Substitutions in a minibinder against a Geobacter lipocalin-like protein

The target was a lipocalin-like domain-containing protein from an unclassified Geobacter, and the sequence used may represent one domain of it. The site combined a short helix, neighbouring loops and part of a sheet, with hydrophobic side chains alongside acidic ones.

Target sequence: MKRSLCLITIFMLIAIGCSKPETRLIGKWKSPTVQGFVAEFNKDNTGFTSTVVPGHAGKIAAEMNKLPFKWTISKDGKIKINEDKAEYFGKLAGNTLELEVNGATVVLEKAK

Starting minibinder, 69 residues: GYVERSARLVFPVPIKGGTVYVDETFDYELPANLEELPPEEREREIRKARRKIGQEIAREYARIAFANQ

Predicted structure:
């Protein structure tokens, strides 16, 4: 019993220590507060954000509602995003992604 | 060459506690010789301009929505 618990504990610590931030970041992320806002991170270091804009302006935006970007992530989970002429920074913390966009903090959660 | 043009757009942005109405002018470019282009090239240039405007609208919408959550 105690030997099995020790082995499980060591194995779990090793697995946690080997977790890759890229793997945790890759995928789809949604805003819990801004309905229809999505960010997707692809394994080729590309991605996009998209949003739903209502009305006539939304019809125009819906044809091209994706804003493509490129990204990198450091070992400590800090993210750098390049979108057109802008540079954004973010942080991956567990199942939460925080982005700093034009002085506002954007909080996203991993989509299922 | 390209000629600058403008589009004025009014759209709502839902925020916490209400709605912000955006009334903004968005700039775009079209070739000066647009009417002289072959139909396929003309449509391609119009699509490029619409893409640019659409991206600017989406960017502004998100900026306001997140700044006011």

All structures and binding outcomes here were computed predictions, not measurements.

In the starting model, the binder's helix supplied most of the interface. Its I57 lay against target V53, A57, I60 and A61, its Y61 against target V53 and P54, and its F66 against target S31, V34, F37 and V106. Binder R50 and R59 formed salt bridges with target E63 and E83, respectively. From the binder's first strand, L9, F11 and P12 met target I60, A57 and P54 in that order.

A script chose the substitutions, all in the binder. Each mutant was compared with the incumbent, the best design up to that point, which at first was the starting design.

1. N33E with R44E gave a predicted loss in binding. Neither binder N33, in a loop, nor R44, in the helix, had made a steady contact with the target, and the mutant could not be placed with confidence, so contacts did not explain the result. The added negative charge may have been unwelcome near the site's acidic residues. Both substitutions were dropped.

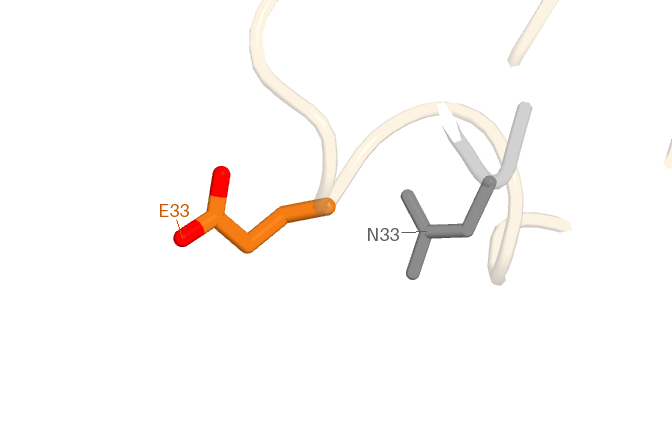
N33E overlaid on the earlier pose, with no target residue near enough to draw; close-ups show old side chains in gray, new ones in orange and target residues in blue. Here and below, any dashes link polar atoms that lie close in one sampled model; a bond that most other predictions lack is treated as absent in the text.

2. R63H and A65T, both in the helix, were predicted to impair binding. Binder R63 had only grazed target N102, while A65 had rested against target V34. No reliable arrangement emerged for the mutant. A branched, polar threonine may have fitted poorly where alanine met the valine, but its effect could not be separated from that of replacing the arginine.

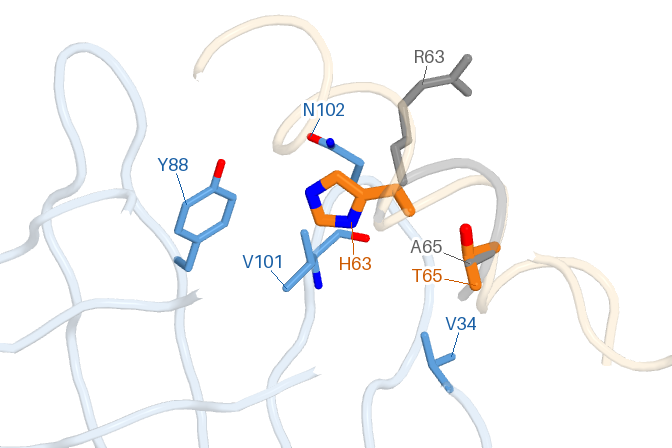
A65T and R63H overlaid on the earlier pose, with target V34, Y88, V101 and N102.

3. With G54A and A58L, predicted binding was weaker. Both small helix residues had faced the target with little contact, G54 near target I60, A61 and M64, and A58 near target T51, V53 and N65. The mutant's placement was uncertain. One or both larger side chains may have been the wrong shape for the space available.

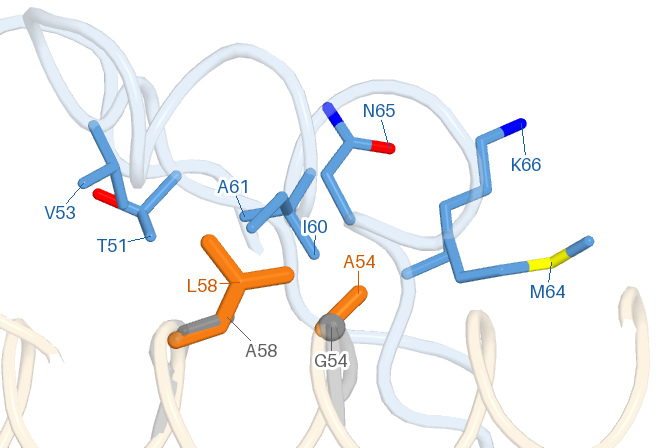
A58L and G54A superimposed on the earlier pose, with target T51, V53, I60, A61, M64 and N65.

4. F11S was predicted to destabilize the complex. In the binder's first strand, F11 had covered target A57, and the serine mutant had no dependable docking geometry. A small hydroxyl side chain was probably a poor partner for this nonpolar patch. The starting design remained the incumbent.

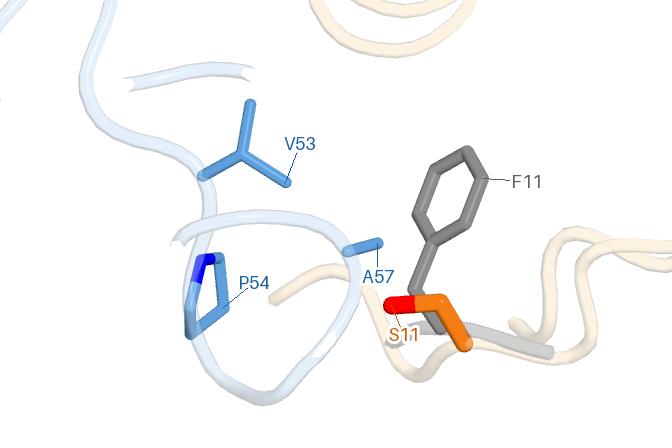
F11S overlaid on the earlier pose, beside target V53, P54 and A57.

5. R50H left predicted binding about unchanged. The arginine in the binder's helix had formed a salt bridge with target E63, whereas the shorter, mostly neutral histidine only brushed target I60. This suggested that the ion pair contributed little overall, as is common when water competes for both charges. The substitution was not kept.

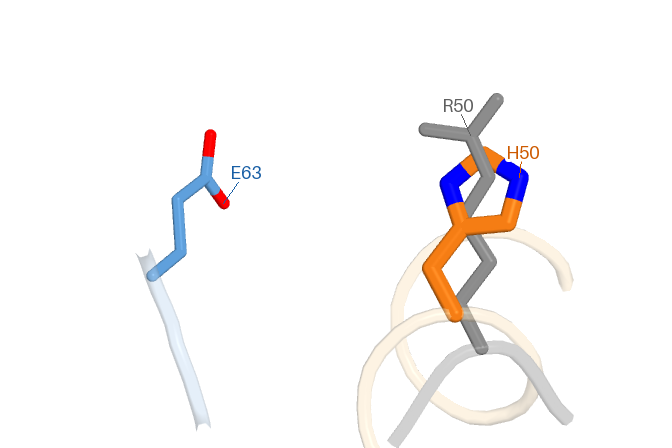
R50H with target E63.

6. Predicted binding was reduced by Q55L. Binder Q55, in the helix, had lain against target L67, but the leucine mutant could not be positioned reliably. Although a leucine neighbour might seem to invite a hydrophobic partner, the result suggested that this position benefited from a flexible side chain with a polar tip.

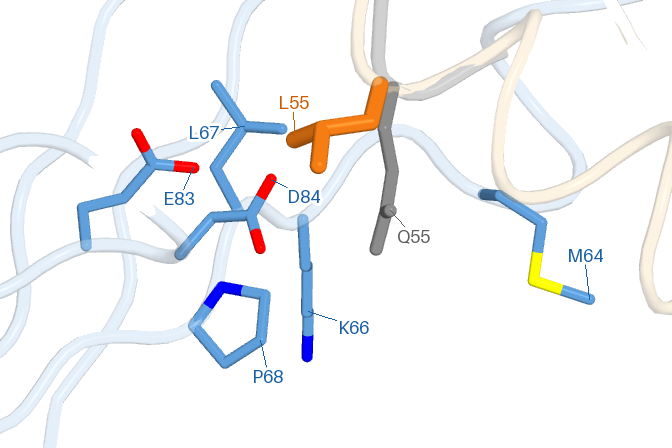
Q55L superimposed on the earlier pose, with target M64, K66, L67, P68, E83 and D84.

7. E24K with A62R produced a predicted gain. Binder position 24, in the second strand, had no steady target contact before or after. In the helix, A62 had touched target F37; arginine kept that packing and added a hydrogen bond to target T49 and a salt bridge with target E83. Its aliphatic stem and charged tip suited a spot where an aromatic ring lay near polar groups. A62R was therefore the likelier cause, although it was not tested alone. This mutant became the incumbent, carrying both substitutions forward.

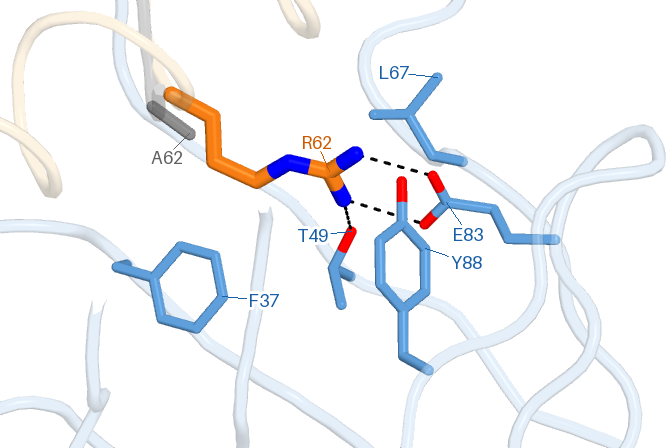
A62R among target F37, T49, L67, E83 and Y88.

8. V10I and L37M made no appreciable difference to predicted binding. Binder position 10, in the first strand, and position 37, in a loop, made no persistent target contact in either design. These conservative hydrophobic exchanges apparently offered the target nothing new, and neither was retained.

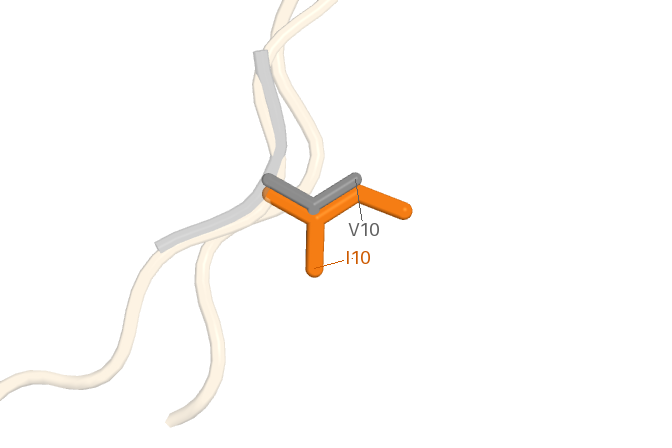
V10I, with no target residue close enough to draw.

9. With L37M and G54A, predicted binding was essentially unchanged. Binder M37 again stayed clear of the target. At helix position 54, alanine's methyl group packed against target A61 and M64, which glycine had only skimmed, but the closer fit brought no evident benefit. This tolerance hinted that A58L had caused the loss in mutant 3, though the background had since changed. The incumbent stood.

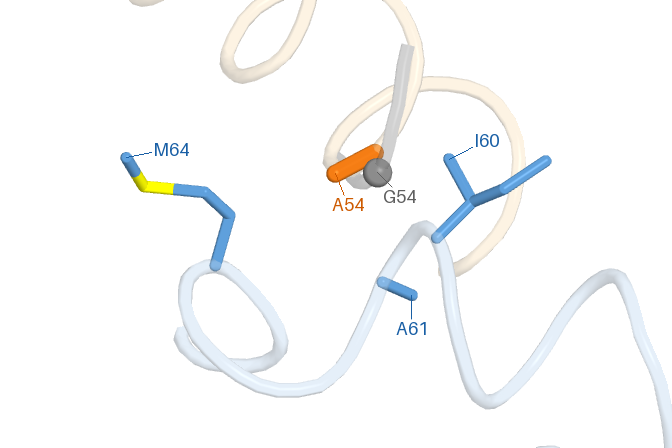
G54A facing target I60, A61 and M64.

10. L9Q with Q55K gave neither a predicted gain nor a loss. In the first strand, L9 had packed against target I60, whereas glutamine made only glancing contact with target H56, A57 and I60. Binder Q55 in the incumbent touched target L67 and hydrogen-bonded to the backbone of target K66. Lysine kept the packing without that bond, and binder R59 lost its contact with target L67. Unless the substitutions offset each other, these lost interactions were dispensable, and lysine fitted the idea of a polar tip at position 55. Neither was kept.

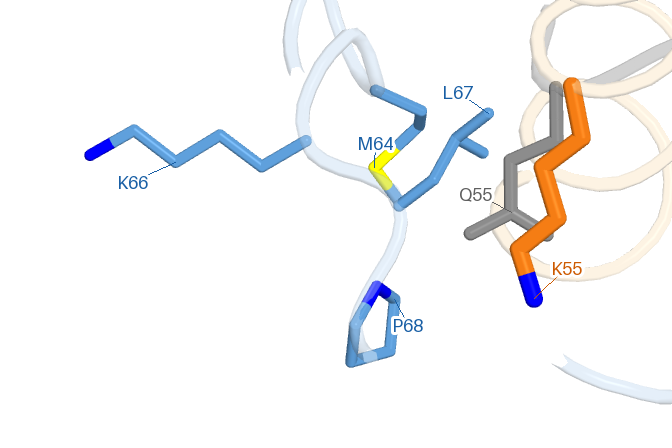
Q55K beside target M64, K66, L67 and P68.

11. The helix substitutions Y61V and R62H were predicted to weaken binding. Binder Y61 had spread across target T51, V53 and P54, and R62 had engaged target F37, T49 and E83. The modelled mutant complex was too uncertain to assign contacts. Valine lacks the ring's broad surface and histidine lacks arginine's reach and dependable charge, so either change could have been responsible.

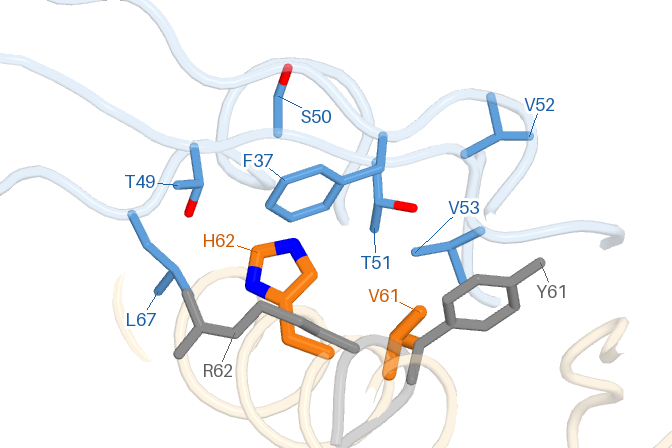
R62H and Y61V with target F37, T49, T51, V53 and L67.

12. Q55M with R62H resulted in a predicted loss. The pair replaced the binder amide that had bonded to the backbone of target K66 and the arginine that had reached target T49 and E83. No trustworthy placement was found. R62H had now appeared in two weaker predictions, which pointed toward the arginine, but methionine also removed the polar tip at position 55, as leucine had.

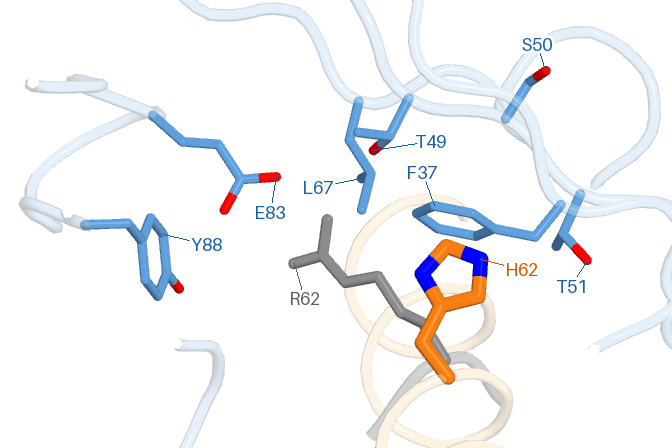
R62H surrounded by target F37, T49, T51, L67, E83 and Y88.

13. After I64V, predicted binding stayed about level. Neither side chain at this helix position made steady contact with the target. Elsewhere, binder R50 gained a hydrogen bond to the backbone of target K59, without a discernible benefit. The incumbent kept I64.

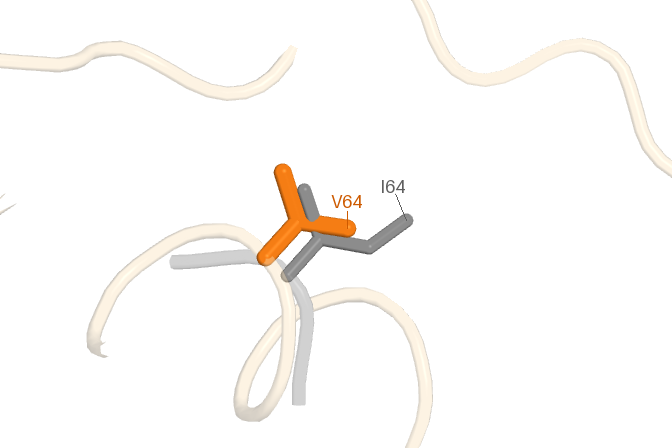
I64V, with no target residue within drawing distance.

14. L9G with F66P caused a large predicted loss. Binder L9 had covered target I60, and F66 had nestled among target S31, V34, F37 and V106. The mutant had no well-defined position on the target. Proline removes the aromatic ring and a backbone hydrogen bond donor, so it may have both vacated the hydrophobic patch and distorted the end of the helix. Glycine may also have loosened the first strand, and the two effects were not separated.

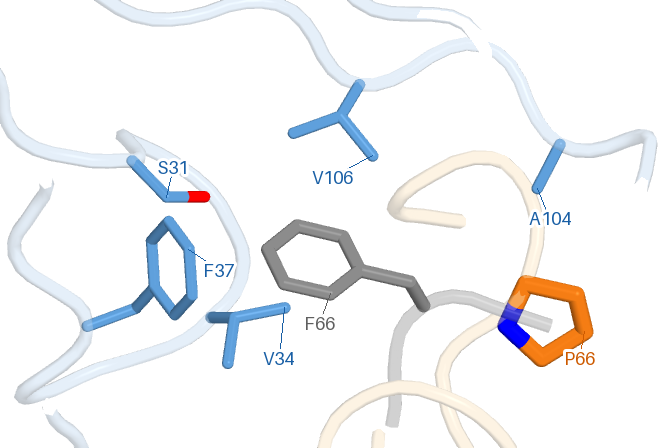
F66P overlaid on the earlier pose, with target S31, V34, F37, A104 and V106.

15. G54Y left predicted binding much as it was. Tyrosine packed against target I60 and M64, where glycine had scarcely made contact. At the same time, binder L9 lost its packing with target I60, and binder F11 and I57 lost theirs with target A57. The bulky ring seemed to trade existing contacts for its own, and it was not adopted.

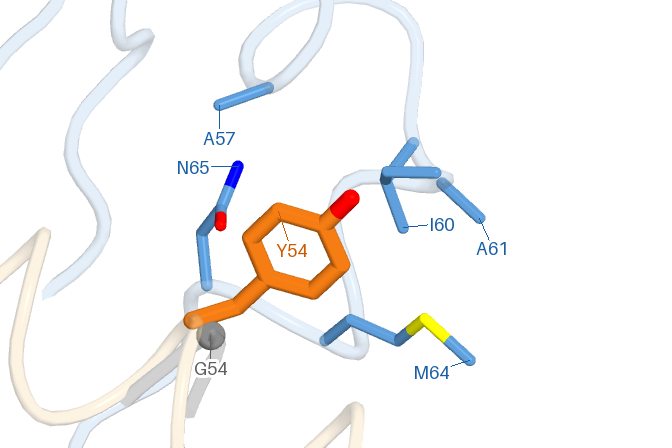
G54Y against target A57, I60, A61, M64 and N65.

16. F11W with Q55Y was predicted to impair binding. Binder F11 had met target A57, while Q55 had touched target L67 and bonded to the backbone of target K66. The new rings could not be located with confidence. Either may have been too bulky for its surroundings, and tyrosine, despite its hydroxyl, lacks the flexibility of glutamine or lysine.

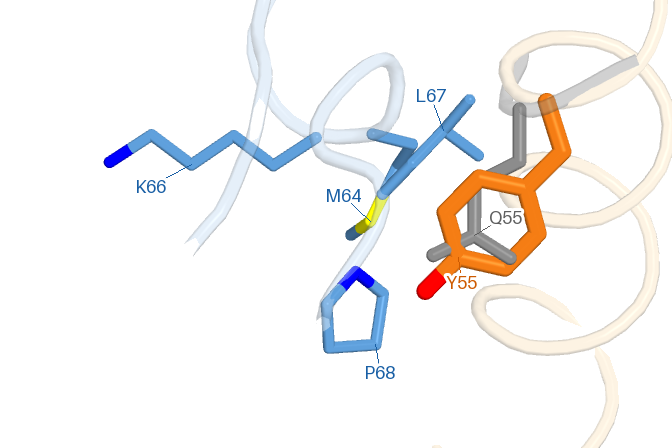
Q55Y superimposed on the earlier pose, near target M64, K66, L67 and P68.

17. Predicted binding was weaker with R62Q and F66A. In the incumbent, both helix residues had packed against target F37, with R62 also reaching target T49 and E83, and F66 covering target S31, V34 and V106. The mutant's binding mode was unresolved. Glutamine cannot form a salt bridge and alanine covers far less surface than phenylalanine, so both were plausible causes.

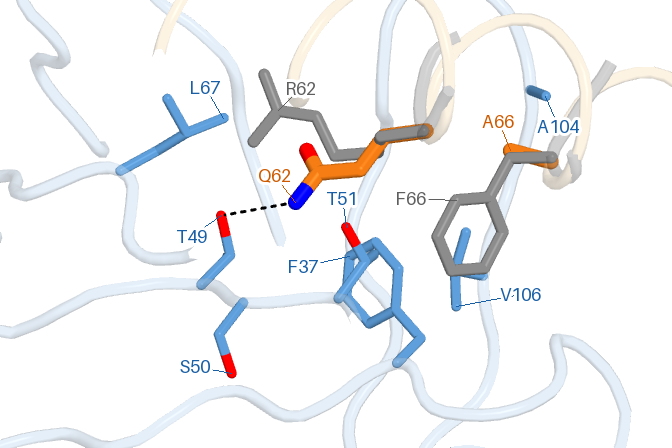
R62Q and F66A with target F37, T49, T51, L67, A104 and V106.

18. A58I gave a large predicted gain. Alanine at this helix position had only lightly touched target T51, V53, N65 and L67; isoleucine packed against target T51, A61 and M64, apparently filling a gap. Surrounding contacts shifted too. Binder R47 met target E63, binder R51 formed a salt bridge with that glutamate, and binder R50 reached target I60. Binder Q55 and R59 no longer packed against target L67, nor binder F66 against target S31. As the only substitution, A58I accounted for the result. The contrast with leucine in mutant 3 suggested that the position of the branch mattered, although that mutant also carried G54A and lacked E24K and A62R. The A58I mutant became the incumbent.

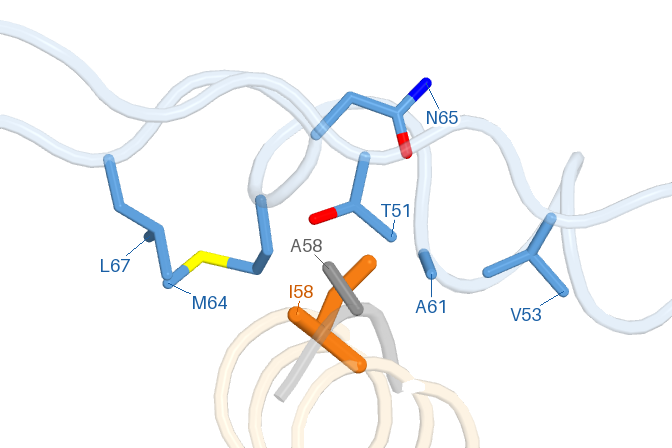
A58I among target T51, V53, A61, M64, N65 and L67.

19. A7I and F11V, both in the first strand, were predicted to stabilize the complex. Binder A7 had made no steady contact, and isoleucine just reached target I60. At position 11, packing against target A57 gave way to light contact with target V53 and A57. Binder P14 gained packing against target P54, while binder R50 lost its packing with target I60 and binder R51 its salt bridge with target E63. These contacts did not clearly explain the gain. Both new residues are β-branched and favor strands, so they may have helped this strand settle, with valine keeping the nonpolar character that serine had lacked. Neither could be credited alone, and both were kept.

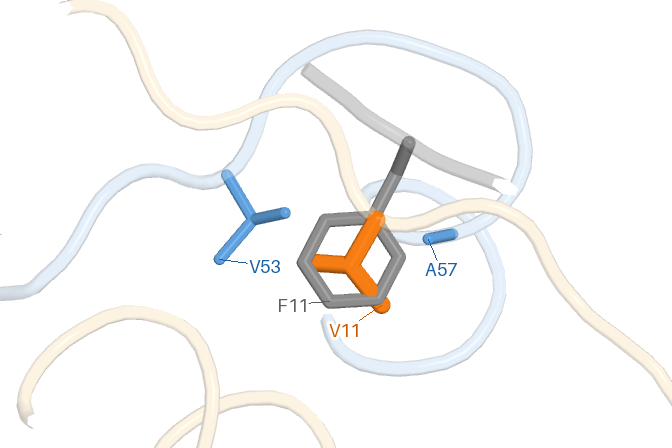
F11V beside target V53 and A57.

Mutant 19 was the best design overall. It carried A7I, F11V, E24K, A58I and A62R, its predicted binding was far stronger than that of the starting design, and its interface was modelled with confidence.

Final sequence: GYVERSIRLVVPVPIKGGTVYVDKTFDYELPANLEELPPEEREREIRKARRKIGQEIIREYRRIAFANQ

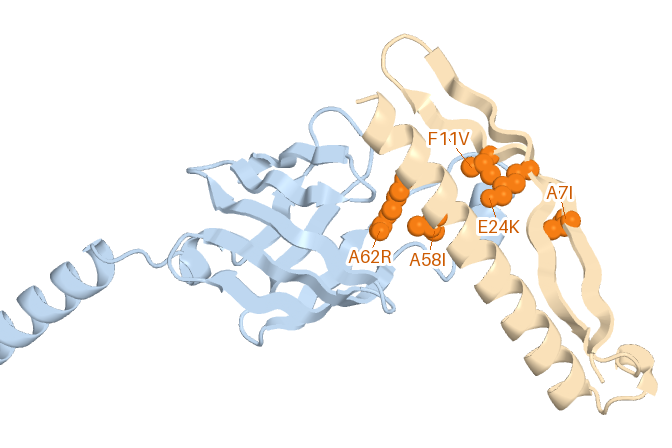
The whole final complex, with the target in pale blue, the binder in pale orange and side chains that differ from the start as orange spheres.

For this target, the predictions favored a binder helix with a closely fitted hydrophobic face. Isoleucine at binder position 58, against target T51, A61 and M64, had the clearest support. Beside it, binder I57 covered target V53, A57, I60 and A61, though it was never varied. Aromatic residues extended the face, with binder Y61 on target T51, V53 and P54, and binder F66 on target V34, F37, V101 and V106. Replacing either accompanied a predicted loss, always alongside a second substitution.

Around that face, the predictions favored long polar side chains. Binder R62 ended with hydrogen bonds to target T49 and T51 and a salt bridge with target E83. Binder Q55 lay against target M64 and hydrogen-bonded to target D84, and binder R47 paired with target E63. In the binder's first strand, β-branched hydrophobic residues at positions 7 and 11 were favored as a pair, while L9 covered target I60 and P12 and P14 met target P54.

The predictions argued against serine at binder position 11 and leucine at 55. On the less direct evidence of paired substitutions, they also argued against shortening R62, removing the rings at 61 or 66, putting proline in the helix and adding negative charge. Extra bulk at position 54 and conservative exchanges away from the interface brought no predicted benefit.